# Side-chain swaps in a minibinder against a Rhodospirillum rubrum thiol-disulfide interchange protein

The target is a thiol-disulfide interchange protein from Rhodospirillum rubrum.

Target sequence: MALVLGLAACKPEEAGRAGAKAPDLAALTLEGTPTSLRDHAGRVVVVNFWLGGCAPCLTEMPALEAFHRGWADKGVDLMAINVGGNAQIVRKAITDVDATFPFLVDELSLTASRYEVAVFPTTLVIDRQGIVRARFAGEMKDQVLAQAVLPLL

Starting binder: QSYYEKKEKKQKIKQFLWGYSDKFSKKEKEKIIKKIVGNEKDYKKFKSFKEKNKKNYGNYDKMEEKFLEFIKEILK

A model of the two together, with the target as the first chain:
């Protein structure tokens, strides 16, 4: 990250706000495998933060799946990060969710802390250079993600 | 301790190790996990370390520094 406004001699600040370099993931797959944004280099990444027991989080998941099916082959990755739960809790919470995008576990809230996420659900759009380009708090509405990712392709 | 209890402890330590340090190889990380999971005293220290540093979770450099200090202490 050589080009951060006047900070060429310092490490760029990472944050979950628009214009900042996205912090790395500190989350595990449901199988317990570590994850990293480096696994998604060169792609637009959409990260959804949610909680177990969060009705609007679950209510929006069909819209997230429709987005995923429409955009995955166009260089866009979507992942849903549960904050505070473990793999067992997540598996139970998504039993009736017909989703094909991956779920990750942020049991200790490390990822949520790095991204400064305190309202759920929250969804972020990260461009191909790893920069946060959009952040949406609350239940996802139709077309919002599509409109956010299209200019970044 | 039961298989599931060990697995739960392992996942929490793993999140920290991969989340806050790239200074250790995969083998070194697994060795650290086994050390902390296999010793109740060390796991209790890890729990205390997490609580003491929770407000700093969003500051990668500070947490990495504190975590490396913690690991050095555990490995003494």
């Amino acid at each position: 990250m050589a080009l951060v406004l006047g900070l060429a001699a310092c490490k760029p600040e990472e944050a979950g706000r628009a214009g900042a370099k996205a912090p790395d993931l500190a989350a595990l797959t449901l199988e317990g495998t570590p994850t990293s944004l480096r696994d998604h280099a060169g792609r637009v990444v959409v990260v959804n933060f949610w909680l177990g027991g969060c009705a609007p989080c679950l209510t929006e998941m069909p819209a997230l799946e429709a987005f995923h099916r429409g955009w995955a082959d166009k260089g866009v990755d979507l992942m849903a990060i549960n904050v505070g739960g473990n793999a067992q809790i997540v598996r139970k919470a998504i039993t009736d969710v017909d989703a094909t995008f991956p779920f990750l576990v942020d049991e200790l809230s490390l990822t949520a802390s790095r991204y400064e996420v305190a309202v759920f659900p929250t969804t972020l759009v990260i461009d191909r250079q790893g920069i946060v380009r959009a952040r949406f708090a609350g239940e996802m509405k139709d077309q919002v993600l599509a409109q956010a990712v299209l200019p970044l392709l | 301790q039961s298989y599931y209890e060990k697995k739960e402890k392992k996942q929490k330590i793993k999140q920290f190790l991969w989340g806050y340090s790239d200074k250790f190889s995969k083998k070194e990380k697994e060795k650290i996990i086994k050390k902390i999971v296999g010793n109740e005293k060390d796991y209790k220290k890890f729990k205390s370390f997490k609580e003491k540093n929770k407000k700093n979770y969003g500051n990668y450099d500070k947490m990495e520094e504190k975590f490396l200090e913690f690991i050095k202490e555990i490995l003494k």

All structures and binding effects here are computational calls, made by a model that predicted and judged each interface, and none was measured.

## Helices 1 and 4 of the binder

Round 1 tried Gln15Tyr/Asp61Trp. The binder's Gln15, in helix 1, hydrogen-bonded to the target's Asp106 and the backbone of Ala26 and Leu108, while Asp61, in helix 4, formed a salt bridge with target Lys11. Predicted binding was weaker, so the start remained the working design. Tyr15 lost the bond to Ala26, Trp61 only grazed target Arg114, and the binder shifted, pulling its Lys12 out of its packing with target Glu107 and Leu108. Either swap could have been responsible.

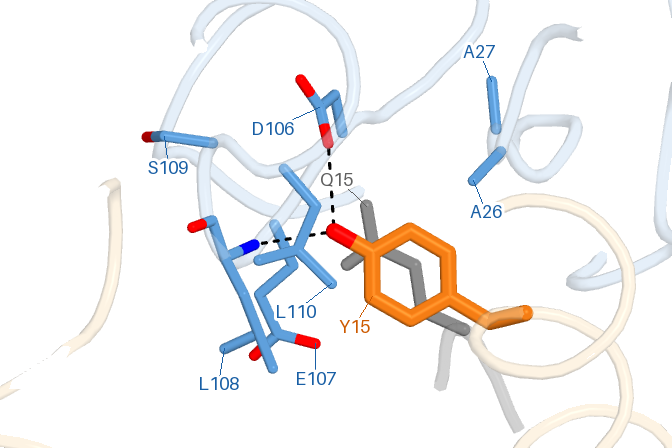
Gln15Tyr near target Ala26, Asp106, Leu108 and Leu110, with the old side chain gray, the new one orange and target residues blue. Each close-up shows one of several predicted models, with close polar atoms joined by dashes; a bond that most other predictions lack is treated as absent in the text.

Round 2 made the single swap Tyr60Glu in helix 4, where the tyrosine lay against target Arg114. Predicted binding fell sharply, and the model could not place the binder reliably. Glutamate might seem a natural partner for arginine, but the ring may have mattered more, perhaps by supporting the binder's own fold.

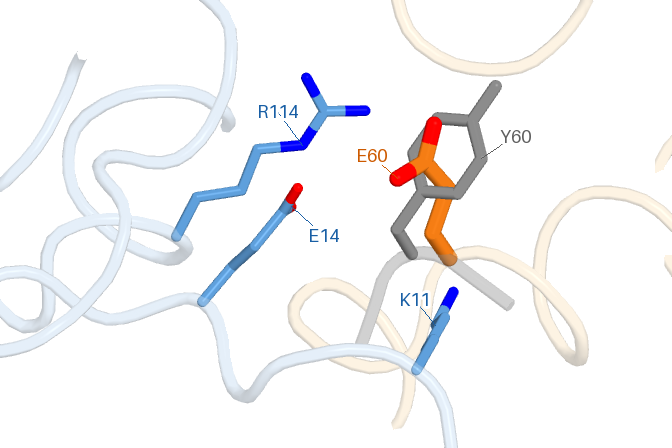
Tyr60Glu with target Lys11, Glu14 and Arg114.

Round 3 paired two helix 1 swaps, Phe16Met/Gly19Ala. Phe16 rested on the target's Leu108 and Leu110, and the backbone of Gly19 hydrogen-bonded to target Arg114. Predicted binding improved, and this became the working design. Both positions kept those contacts. Gln15 gained a bond to the backbone of target Glu107 while packing less against Ala26, and Tyr60 left Arg114. Flexible methionine may fit the leucines well, and alanine favors a helix more than glycine does, but this round could not divide the credit.

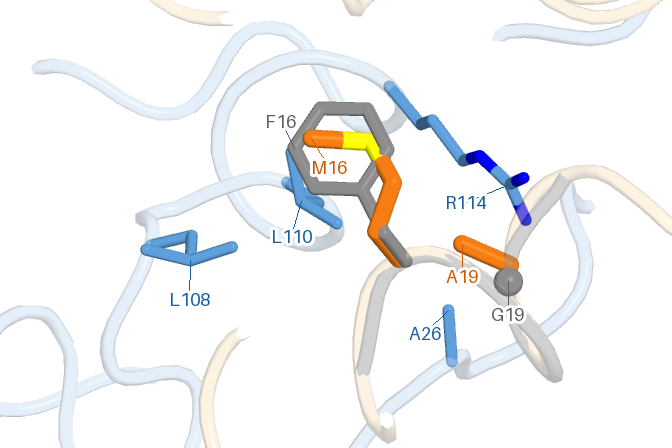
Phe16Met/Gly19Ala with target Ala26, Leu108, Leu110 and Arg114.

## Around the target's Glu107, Leu108 and Leu110

In round 4 the swap was Tyr57His, at a helix 3 residue that leaned on target Leu110. By the model, this variant was much less likely to bind. It docked differently, and His57 made no consistent contact with the target. A smaller, more polar ring was probably a poor cover for the leucine.

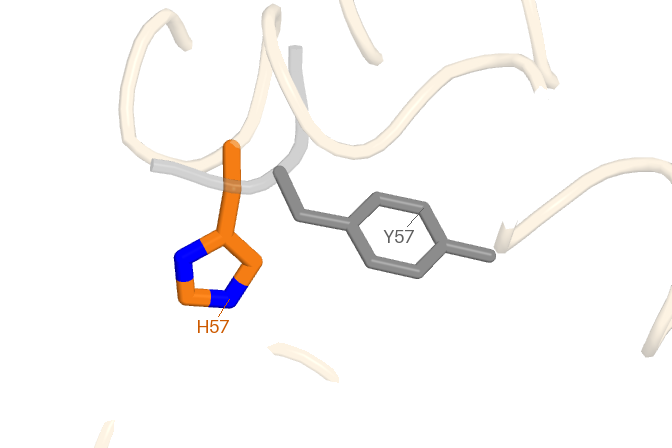
Tyr57His, with the old binder laid onto the new pose and no target residue near enough to draw.

Round 5 tested Lys12Asp/Lys50Gly. Lys12, in helix 1, lay along target Glu107 and Leu108 and formed a salt bridge with the glutamate, while Lys50, in helix 3, also touched Leu108. Predicted binding was far weaker, with no trustworthy pose. Aspartate would be expected to repel Glu107, and glycine would remove a contact and loosen helix 3, so both were plausible causes.

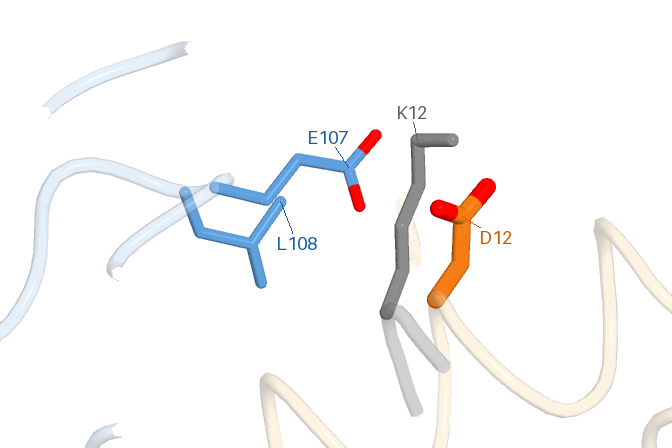
Lys12Asp near target Glu107 and Leu108, with the variant laid onto the earlier design's pose.

Round 6 tried Lys12Arg alone, at the same salt bridge to target Glu107. The model gave weaker binding, and lysine stayed. Arg12 kept the bridge and the contacts with Glu107 and Leu108, so the contacts did not explain the loss.

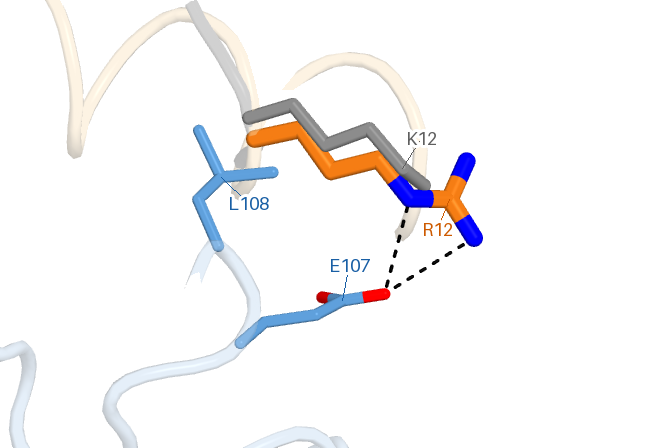
Lys12Arg with target Glu107 and Leu108.

## Helix 1 beside the target's Leu110 and Arg114

Round 7 was Tyr20Phe, which took the hydroxyl off a ring that sat against target Leu110. Predicted binding was greatly reduced. Phe20 had no lasting contact with the target, although the binder's Tyr60 returned to Arg114. The hydroxyl may have helped position the ring, but no hydrogen bond from it to the target had been seen.

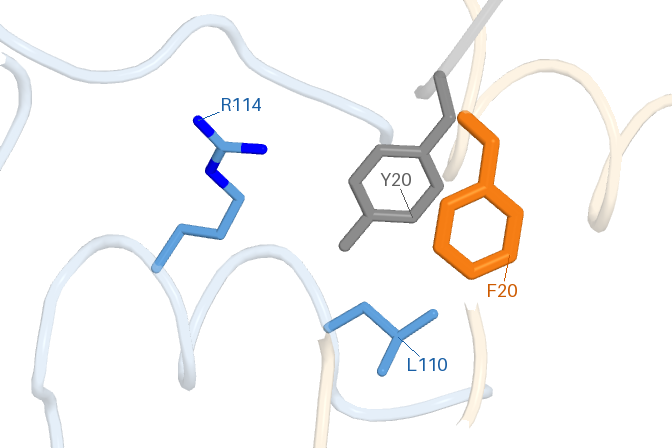
Tyr20Phe with target Leu110 and Arg114.

Round 8 replaced that same neighbor of target Leu110 by Tyr20Gln. Predicted binding was reduced, though less severely than with phenylalanine. Gln20 only brushed Leu110 and Arg114, and Tyr60 again met Arg114. Together the two rounds suggested that this position benefits from both a ring and a polar tip, which tyrosine combines.

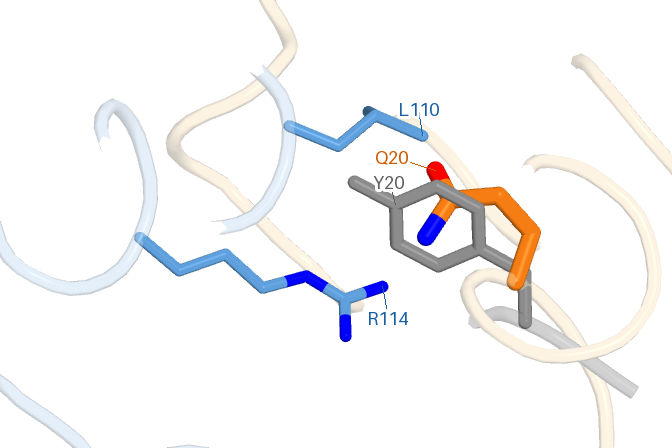
Tyr20Gln with target Leu110 and Arg114.

Round 9 applied Ala19Gly, restoring the original residue where the backbone bonded to target Arg114, with Met16 still in place. The variant was far less likely to bind, by the model. Gly19 lost that bond and made only faint contact with target Ala26 and Leu110, the binder shifted, and Lys12 lost its salt bridge. Alanine therefore mattered, at least alongside Met16, probably by steadying the helix.

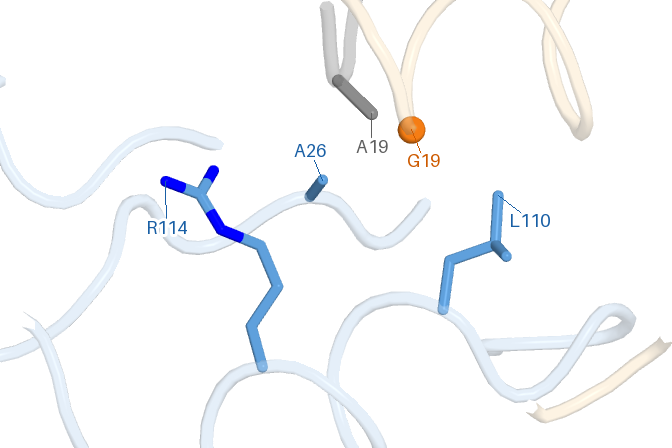
Ala19Gly with target Ala26, Leu110 and Arg114.

Round 10 combined Gln15Tyr/Met16Phe. Gln15 was bonded to target Asp106 and the backbone of Ala26, Glu107 and Leu108, and Met16 lay on Leu108 and Leu110. Predicted binding dropped steeply, and the model found no dependable arrangement. Tyrosine lacks the amide that lets glutamine donate and accept several bonds at once, and adjacent rings may have crowded the site. Tyr15 had now appeared in two weaker variants, though never alone.

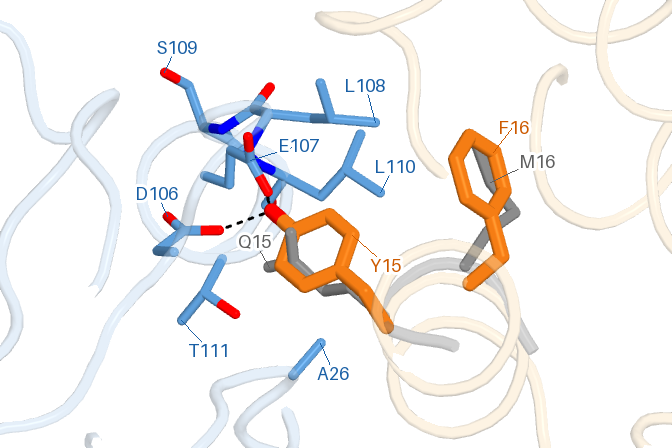
Gln15Tyr/Met16Phe with target Ala26, Asp106, Glu107, Leu108 and Leu110.

Round 11 introduced Ala19Phe at the backbone link to target Arg114. Much weaker binding was predicted. Phe19 reached the target's Leu25, Ala26, Leu110, Thr111 and Arg114, and Tyr60 touched Arg114, but the backbone bond was gone. The ring may have been too bulky to let the helix sit properly. Taken with the glycine result, this pointed to a small, helix-favoring residue here.

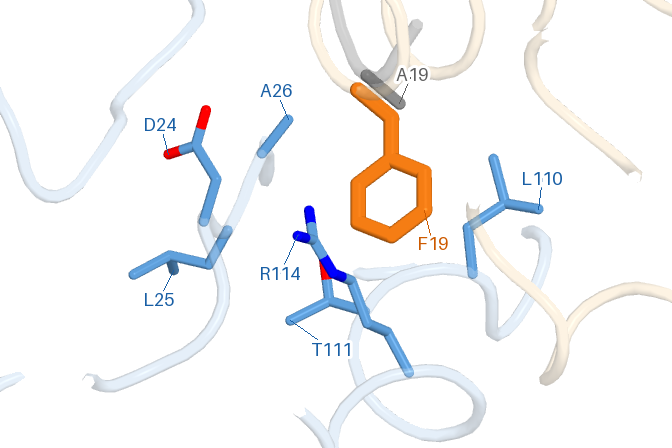
Ala19Phe with target Leu25, Ala26, Leu110, Thr111 and Arg114.

## The target's Pro34 and the N-terminal part of helix 1

Round 12 changed the helix 1 ring that rested on Pro34, in a target loop, with Trp18Tyr. Predicted binding was stronger, and the swap joined the working design. Tyr18 sat on the same proline, so the contacts offered no clear reason. Aromatic rings stack well on proline, and the smaller one may simply have fitted more easily.

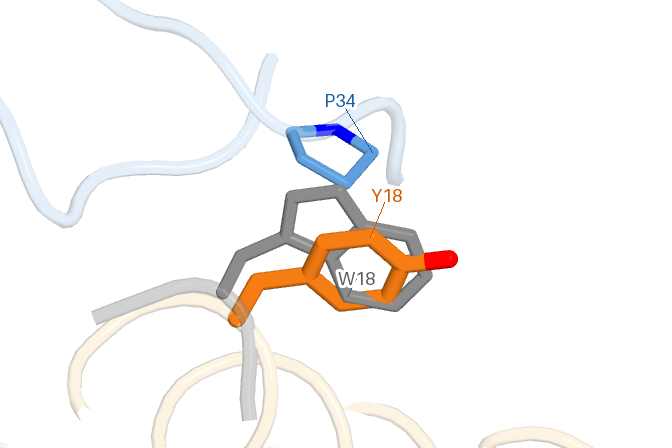
Trp18Tyr with target Pro34.

Round 13 tried Tyr4Glu/Glu8Gln. Tyr4 had no regular partner on the target, and Glu8 only skimmed target Asn86. The model rated binding as much less likely. Neither new residue held a contact, yet the pose moved: Lys12 stopped packing against target Glu107 and Leu108, and Lys14 lost its bond to the backbone of target Gly32. The effect was presumably indirect, perhaps through the helix's stability or charge pattern.

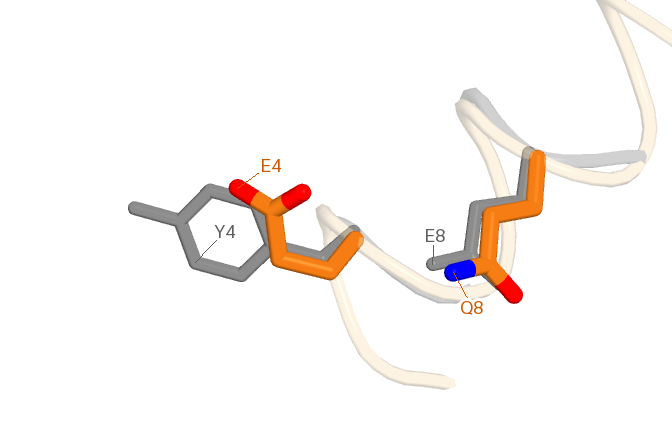
Tyr4Glu/Glu8Gln, with the old binder laid onto the new pose and no target residue near enough to draw.

Round 14 repeated Lys12Arg opposite target Glu107 and Leu108, now with Tyr18 present. Predicted binding was essentially unchanged, and the working design kept lysine. Arginine again preserved the salt bridge and packing. It had offered no advantage in either background, and the contacts did not show why it cost less this time.

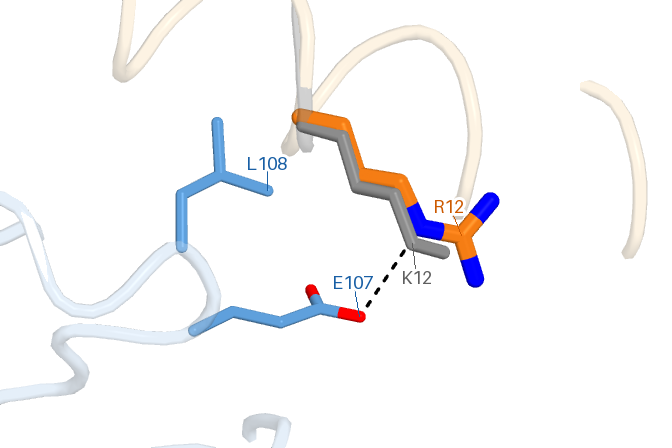
Lys12Arg in the Tyr18 design, with target Glu107 and Leu108.

Round 15 joined Glu8Val/Tyr57Phe, altering the light touch on target Asn86 and the helix 3 ring on target Leu110. Predicted binding was greatly reduced, and the binder's placement became uncertain. Valine is a poor helix former, and phenylalanine lacks a hydroxyl that may have helped orient the ring, but their effects could not be separated.

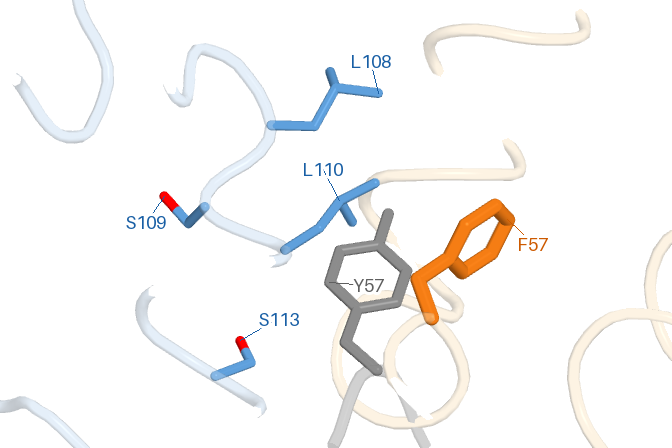
Tyr57Phe near target Leu108, Ser109, Leu110 and Ser113, with the variant laid onto the earlier design's pose.

Round 16 tested Gln11Asp/Lys12Arg. The binder's Gln11 lightly touched target Leu28 and Gly32, and Lys12 paired with Glu107. Predicted binding came out far weaker. Arg12 kept the salt bridge but lost its packing, and the binder slid, bringing Tyr57 and Gly58 to target Leu108 while Gln15 lost its bonds to Asp106 and Glu107. Since Lys12Arg alone had been neutral in this design, Asp11 was the likelier cause, by itself or with the arginine. Its charge may not suit a spot near target Leu28 and Glu31.

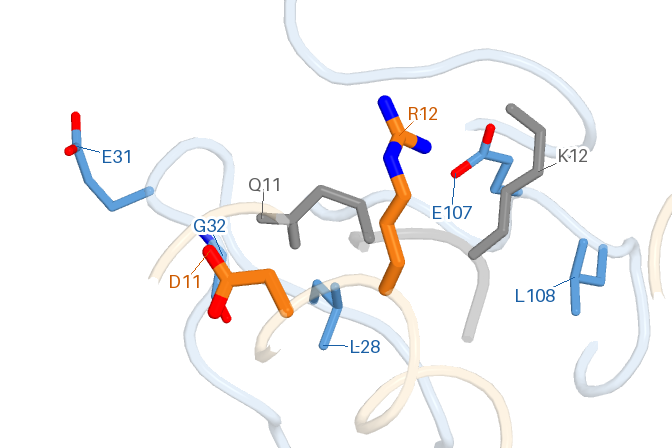
Gln11Asp/Lys12Arg with target Leu28, Glu31, Gly32, Glu107 and Leu108.

## What this target wants from a binder

The best design overall came from round 12 and carried Phe16Met/Trp18Tyr/Gly19Ala. Its predicted binding was far stronger than the start's, with a confidently modelled interface.

Final binder: QSYYEKKEKKQKIKQMLYAYSDKFSKKEKEKIIKKIVGNEKDYKKFKSFKEKNKKNYGNYDKMEEKFLEFIKEILK

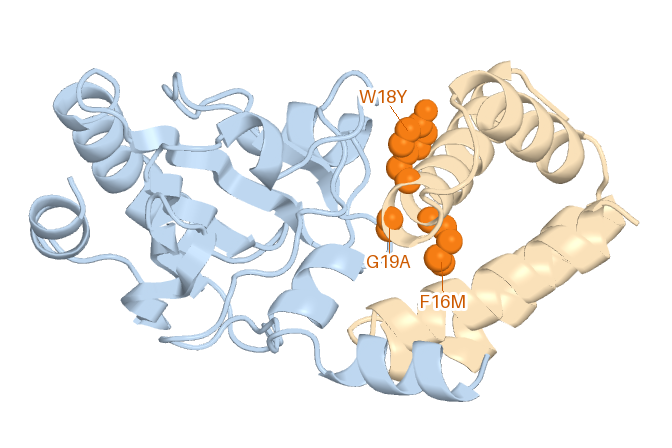
The whole final complex, with the target pale blue, the binder pale orange and the side chains that differ from the start as orange spheres.

The predictions favored a helix laid across the target's Leu108 and Leu110, with the binder's Met16, Tyr20, Lys50 and Tyr57 covering those leucines. Tyrosine was preferred to phenylalanine or glutamine at 20 and to histidine at 57. Methionine at 16 was never tested as a single swap.

Polar contacts surrounded this patch. The model favored a long, positive side chain at binder position 12 for target Glu107, with lysine at least as good as arginine. The best design kept the amide of Gln15 bonded to target Asp106 and nearby backbone. Position 19 did best with alanine, small and helix-favoring, its backbone bonded to target Arg114. At the neighboring target loop, Lys14 bonded to the backbone of Gly32, and Tyr18 was preferred to tryptophan on Pro34.

The predictions argued against glycine or a bulky ring at binder position 19 and against glutamate at 60. Aspartate at 11 or 12, tyrosine at 15 and changes at 4 and 8 also looked risky, though all were tried only in pairs. Extra contacts were no guarantee of stronger predicted binding, and variants that shifted the pose consistently fared worse.